User: How can a nanobody hold a mostly helical patch where charged and amide side chains, already well served by water, surround a little hydrophobic surface? My target is the leucine-responsive regulatory protein from Alphaproteobacteria.

Target sequence: MTRLDARDIEILKVLAEDGRITKSKLAERVGLSASPCWERLKRLEKEGLIEGYRAEIALRKLGPHVTVFVAVELTDHTAATFRIFEDAVQQYPQIVACWGIGGGYDYLMQIVTPDINAYQRLVDQMLNDRIGMARYFSYVVTKPVKGPSAPPLDVILGRQ

Starting nanobody: EVQLVESGGRLVRTGGSLRLSCAASGFTFSDYAMGWFRQAPGKEREVVAAIGSSGAFSWHADFVKGRFTISRDNAKNTVYLQMNSLKPEDTAVYYCAARKAGSSANYYQYWGQGTQVTVSS

Predicted structure:
């Protein structure tokens, strides 16, 4: 595990909430002068602790969409079937996240489409592509209650 | 330094066959999904085929389905495009591209310089 000091962690916390913060404001916020702050930031990027920066797009302002969470049970639990499914998931841009999970199902996918008919066509395509799904269960999001948040770094790192 | 170097593009007759290769270096090849794209003069770049990082699943655009086959050899860090039954409309510069599997980035990060394929009547 890379050793992080308190200033490194504060930089990560600030950037997780405001990725467009200026270098001077970041330094001010974490109690550093500009040059040491910039050096720390470059190190965190180089070491891969910061994997990238992305805009958060307000999809509901662009037009209608649906979000569906899909629990997937594979046809079998062989290494070949896992590889096929995991490779295939990468090929569908409508699948915005996919996790292997424990318990009764093998994977949980998050899918975004313009409408429910488009979602159904995507599922039909996946079945026709034979990506290894034996059963799937769709959970349509009816109301976004809390969006993805910045990681709770204080909790994860055992801080206050 | 990441490099993707395409090769094998040349002039072929309608109905002919051609195999393109793309040699990759500078990254862990088996962590990346690969794709072939093409761009004809005056047209937008379009995806031709894609293959997952393990090679277990591949996808082909409808306009090449049954004629082109993408494959990869992770031991040789190489992705291929076998092109059969070539038509004049397949004339384009062909690019290979790499996208890290399982990352939050949903775009191809690395691109080759391209190789010219010309199909004569």
């Amino acid at each position: 595990m890379t050793r992080l000091d308190a200033r490194d962690i504060e930089i990560l916390k600030v950037l997780a909430e405001d990725g467009r913060i200026t270098k001077s404001k970041l330094a001010e916020r974490v109690g550093l002068s500009a040059s040491p702050c910039w050096e720390r930031l470059k190190r965190l990027e180089k070491e891969g602790l910061i994997e990238g920066y992305r805009a958060e797009i307000a999809l509901r302002k662009l037009g209608p969409h649906v979000t569906v969470f899909v629990a997937v049970e594979l046809t079998d639990h062989t290494a070949a079937t896992f590889r096929i499914f995991e490779d295939a998931v990468q090929q569908y841009p409508q699948i915005v996240a996919c996790w292997g999970i424990g318990g009764g199902y093998d994977y949980l996918m998050q899918i975004v489409t313009p409408d429910i008919n488009a979602y159904q066509r995507l599922v039909d395509q996946m079945l026709n592509d034979r990506i290894g799904m034996a059963r799937y269960f769709s959970y349509v999001v009816t109301k976004p209650v809390k969006g993805p948040s910045a990681p709770p770094l204080d909790v994860i790192l055992g801080r206050q | 330094e990441v490099q993707l170097v395409e090769s094998g593009g040349r002039l072929v007759r309608t109905g002919g066959s051609l195999r393109l290769s793309c040699a990759a270096s500078g990254f862990t090849f088996s962590d990346y999904a690969m794709g072939w794209f093409r761009q004809a003069p005056g047209k937008e770049r379009e995806v031709v085929a894609a293959i997952g990082s393990s090679g277990a699943f591949s996808w082909h655009a409808d306009f090449v389905k049954g004629r082109f086959t993408i494959s990869r050899d992770n031991a040789k860090n190489t992705v291929y495009l076998q092109m059969n039954s070539l038509k004049p409309e397949d004339t384009a510069v062909y690019y290979c591209a790499a996208r890290k599997a399982g990352s939050s980035a949903n775009y191809y990060q690395y691109w080759g310089q391209g190789t010219q394929v010309t199909v004569s009547s």

Model: It must replace that water with well-placed hydrogen bonds while covering the nonpolar atoms. Every structure and outcome here is a computed prediction, with no experiment behind it.

Numbering runs sequentially along each chain. In the starting design, the binder's CDR2 loop gathers around target D87, while CDR3 meets target Q90. Each variant carries substitutions in the binder and is compared with the best design so far, the reference.

User: What happens to binding when the binder carries A56S?

Model: A56, in CDR2, rests against target R83 and I84, and its backbone hydrogen-bonds to D87. With serine, predicted binding deteriorates. No reliable pose emerges, so I can only infer that this design tolerates a hydroxyl poorly beside those side chains' nonpolar parts.

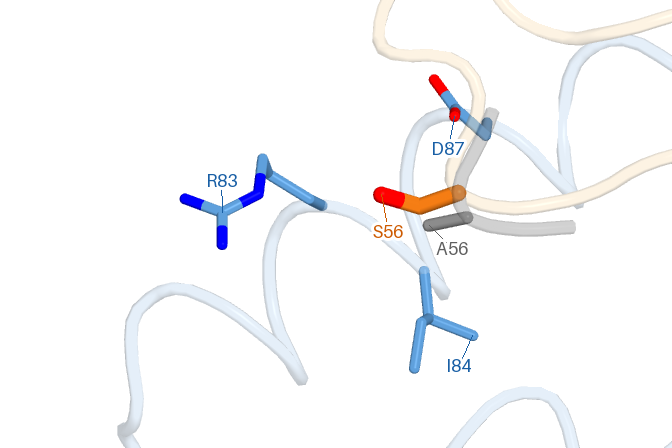
A56S near target R83, I84 and D87, with the old side chain gray, the new one orange and target residues blue. Only one of the repeated predictions is pictured each time, with dashes for its possible hydrogen bonds; only those that persist from model to model count as bonds in the text.

User: Would I51P strengthen the binder's grip?

Model: I51, at the start of CDR2, only grazes target Q91. Proline weakens the predicted grip and leaves the binder's placement uncertain. It removes a backbone NH and restricts the chain, which may distort the approach to the loop.

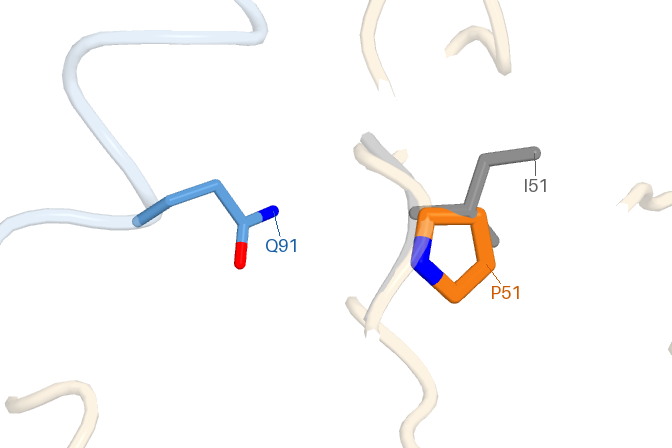
I51P beside target Q91.

User: Should I prioritize S53Y/A105Y when choosing binders to make?

Model: S53, in CDR2, bonds through its backbone to target D87, and A105, in CDR3, brushes the target's R54. Deprioritize the pair, as computed binding falls. There is no dependable complex to inspect. The rings may crowd the interface, but neither can be blamed individually.

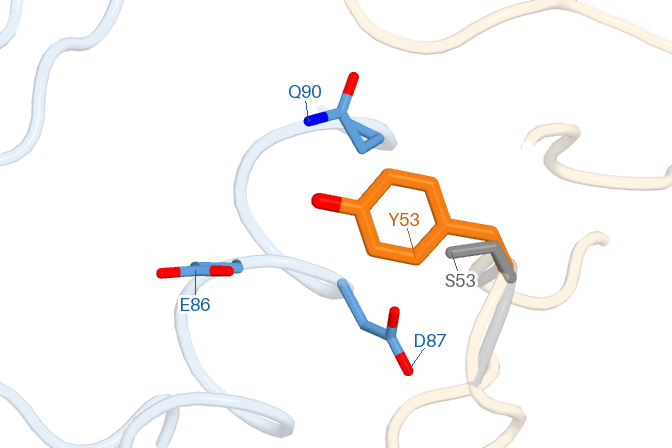
S53Y with target E86, D87 and Q90.

User: How does binding respond to S54R/F57L?

Model: Both lie in CDR2. Binder S54 touches target R83 and hydrogen-bonds to D87 through backbone and side chain, while F57 covers target D87, A88, Q91, D129 and I131. Binding is predicted to deteriorate, with no convincing pose. Losing the hydroxyl, losing the ring or putting arginine near target R83 could each contribute.

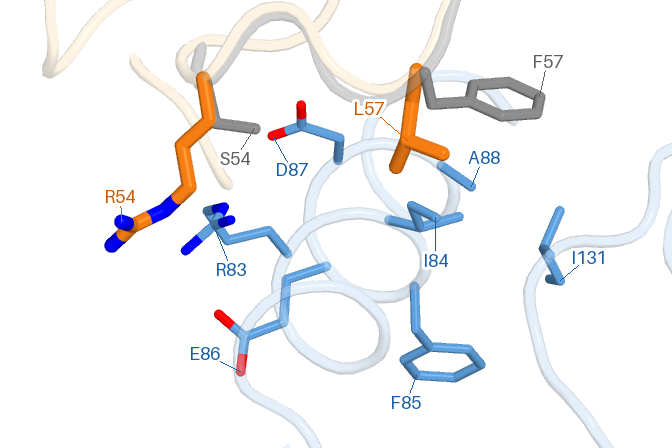
S54R/F57L laid onto the reference pose, with target R83, I84, D87, A88 and I131.

User: Would A56G tighten the hold?

Model: This removes the methyl group lying against target R83 and I84. The modelled hold weakens, and the binder finds no clear position. Glycine probably gives up some packing while making the loop more flexible.

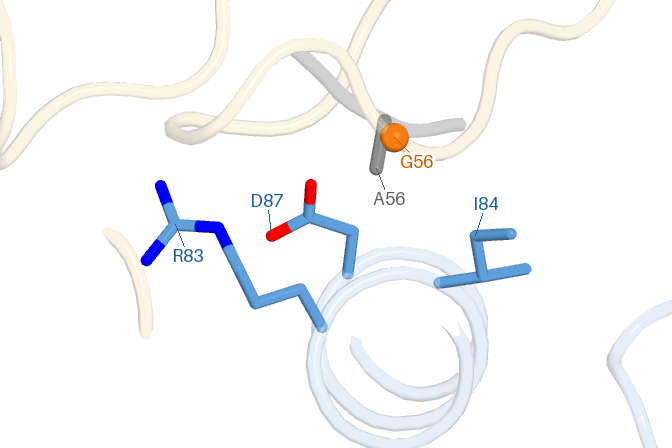
A56G near target R83, I84 and D87.

User: Does G52F deserve priority?

Model: G52, in CDR2, makes only glancing contact with target D87 and Q91. Deprioritize phenylalanine, since expected binding falls. No trustworthy pose results. Light contact need not mean spare room, and a ring here may push the loop off the helix.

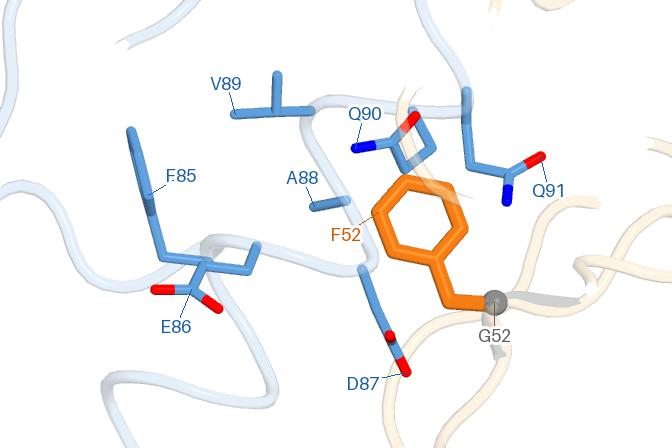
G52F laid onto the reference pose, with target residues F85 through Q91.

User: What happens with G52N?

Model: It replaces the same glycine next to target D87 and Q91. Predicted binding deteriorates, and the docking is again uncertain. An amide could in principle pair with either neighbour, but even this smaller side chain may not fit.

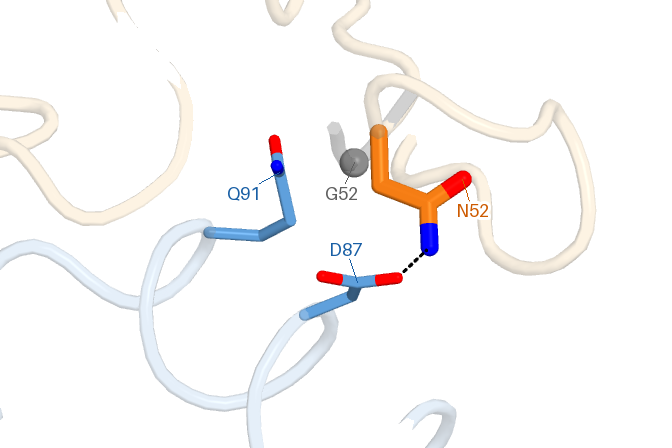
G52N beside target D87 and Q91.

User: Would G52K strengthen the grip?

Model: Here a positive charge replaces the glycine that skims target D87 and Q91. The computed grip weakens, with no reliable pose to support a salt bridge. Aromatic, amide and charged replacements all lose ground, suggesting that the position needs glycine's size or backbone freedom.

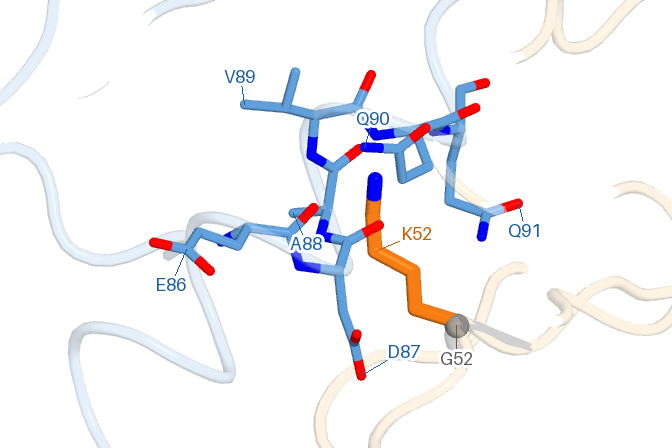
G52K laid onto the reference pose, with target residues E86 through Q91.

User: Should I prioritize A101N?

Model: A101, in CDR3, leans on target Q90. There is no particular reason to, as predicted binding is about unchanged. Asparagine keeps that contact without adding a hydrogen bond, and binder S54 loses its packing against target R83. The amide appears to offer little, and the starting design remains the reference.

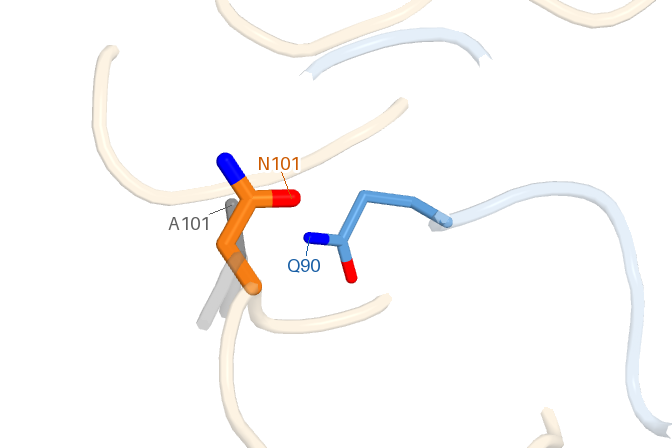
A101N beside target Q90.

User: What does A56R do to binding?

Model: The alanine sits against target R83 and I84, with its backbone bonded to D87. Binding is expected to deteriorate, and no settled complex appears. Arginine may be too long for this spot, or be repelled by target R83.

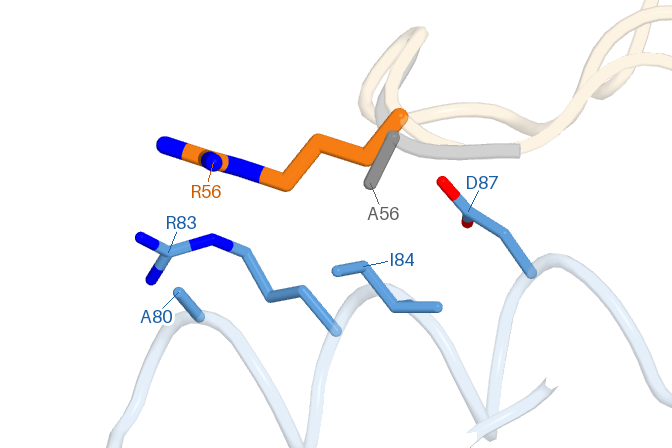
A56R with target A80, R83, I84 and D87.

User: Would G102L improve the hold on the target?

Model: G102, in CDR3, makes a backbone hydrogen bond to target Q90. Yes, leucine strengthens predicted binding greatly, and this variant becomes the reference.

L102 itself has no lasting target contact. Instead, binder S53 gains hydrogen bonds to Q90 through backbone and side chain. Leucine may restrict CDR3 in a way that lets Q90 pair with CDR2, though the contacts alone do not explain so large a gain.

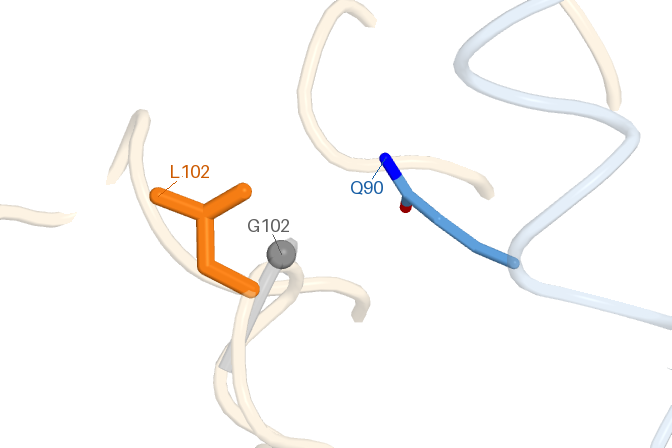
G102L with target Q90.

User: Is A33V worth prioritizing on top of that?

Model: A33, in CDR1, scarcely reaches target Q90. Yes, prioritize it, because computed binding rises. Valine now packs against Q90, its extra methyl groups probably filling a small gap. The reference becomes A33V/G102L.

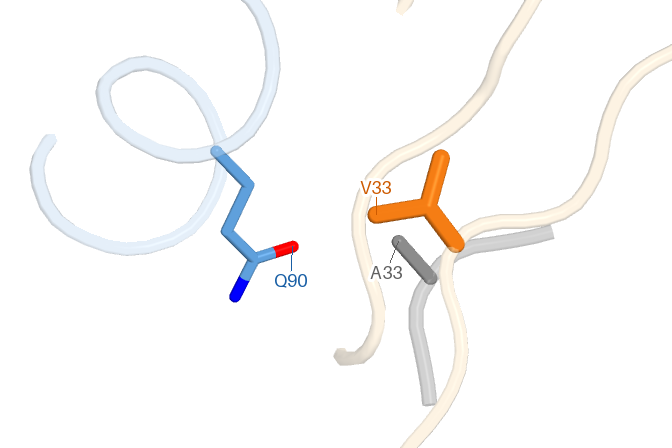
A33V beside target Q90.

User: What happens when this reference carries A56S?

Model: A56 still contacts target R83 and I84 and bonds to D87 through its backbone. Predicted binding stays about level, so alanine is retained. Serine keeps all those contacts. The same substitution hurts the starting design, so perhaps firmer anchoring around target Q90 makes the interface more forgiving.

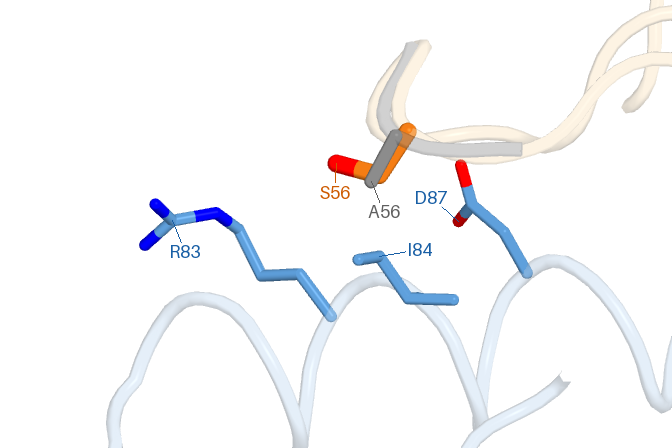
A56S with target R83, I84 and D87.

User: Would S58N/R99H strengthen the grip?

Model: S58, in CDR2, has no consistent target partner, while R99, in CDR3, hydrogen-bonds to the backbone of target Q90. No, the modelled grip is far weaker.

N58 also lacks a partner, and H99 merely brushes Q90. New hydrogen bonds join the backbone of binder F57 to target Q91, and binder N106 to the backbone of target P93, without making up the loss. Histidine is plausibly too short to replace arginine, although S58N may share the blame.

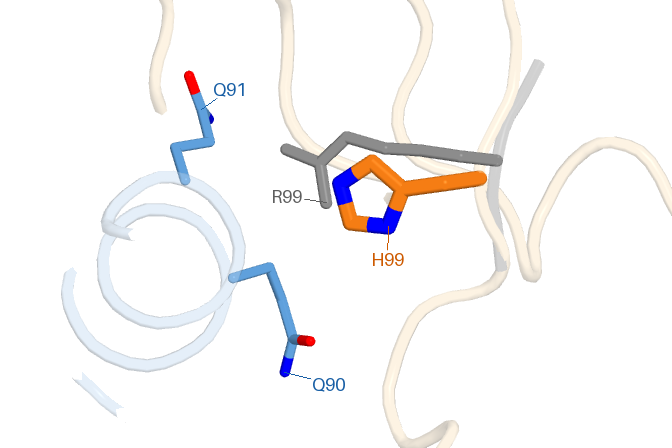
R99H near target Q90 and Q91.

User: Should R99Q/A101L be a priority?

Model: Both original CDR3 residues engage target Q90, R99 by bonding to its backbone and A101 by packing. Deprioritize this variant, as predicted binding falls sharply. It yields no credible pose. Both variants that replace R99 suffer badly, which points toward the arginine, but neither isolates it, and leucine's bulk could also matter.

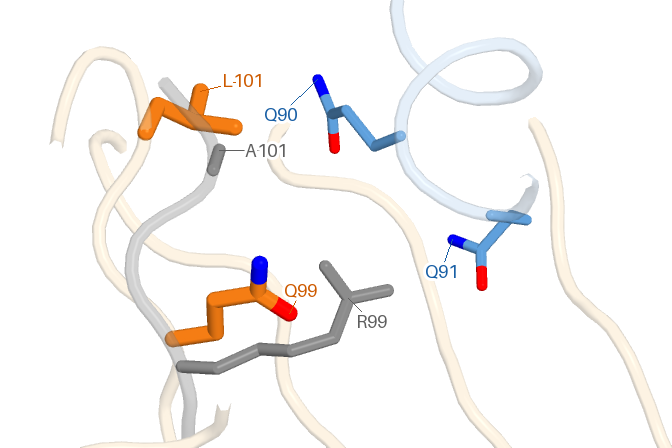
R99Q/A101L near target Q90 and Q91.

User: What happens to binding with F57Y/S103G?

Model: In the reference, F57 lies across target D87, A88, Q91, D129 and I131, and its backbone bonds to D87. S103, in CDR3, makes no stable target contact. Predicted binding improves, and both substitutions are kept.

Y57 retains the D87 bond and the packing against D87, A88 and I131. It stops packing against Q91 and D129 but hydrogen-bonds to the D129 backbone, while binder W59 settles against target Q90 and Q91. G103 remains without a partner. Tyrosine's hydroxyl is an appealing explanation, but glycine may also help by relaxing CDR3, so the credit belongs to the pair.

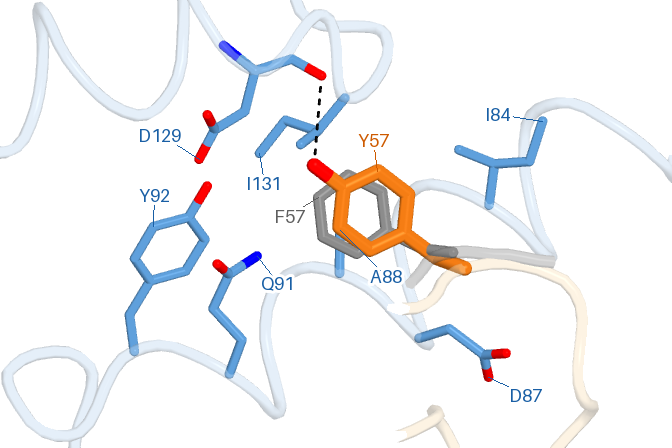
F57Y with target I84, D87, A88, Q91, Y92, D129 and I131.

User: Which design is best overall?

Model: It is A33V/F57Y/G102L/S103G, predicted to bind far better than the starting design, with a confidently modelled interface.

Final sequence: EVQLVESGGRLVRTGGSLRLSCAASGFTFSDYVMGWFRQAPGKEREVVAAIGSSGAYSWHADFVKGRFTISRDNAKNTVYLQMNSLKPEDTAVYYCAARKALGSANYYQYWGQGTQVTVSS

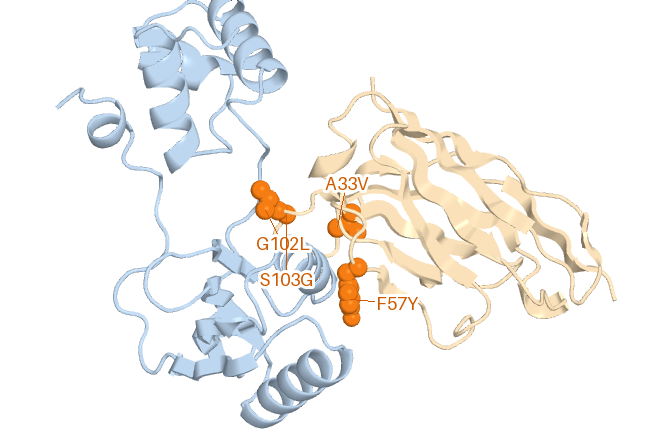
The whole final complex, with the target pale blue, the binder pale orange and side chains that differ from the start as orange spheres.

User: What does this target want from a binder?

Model: The predictions favor a binder that surrounds target D87 and Q90. D87 takes backbone hydrogen bonds from binder residues 53 through 57, plus one from the S54 hydroxyl. That loop does best with small side chains: glycine at 52, serines at 53 and 54, and alanine at 56, where serine is tolerated in the A33V/G102L background.

Around target Q90, they favor hydrogen bonds from binder S53 and the long R99 side chain, with packing from V33, W59 and A101. An aromatic ring at binder position 57 covers target A88 and I131, with tyrosine favored in combination with G103. Leucine at binder position 102 seems to help indirectly. At the edges, binder K100 bonds to the backbone of target E51, and binder N106 touches target P93.

The predictions argue against proline at binder position 51, replacing G52, and glycine or arginine at 56. They also discourage tyrosines at 53 and 105, arginine at 54 with leucine at 57, and giving up R99, though those warnings rest on paired substitutions.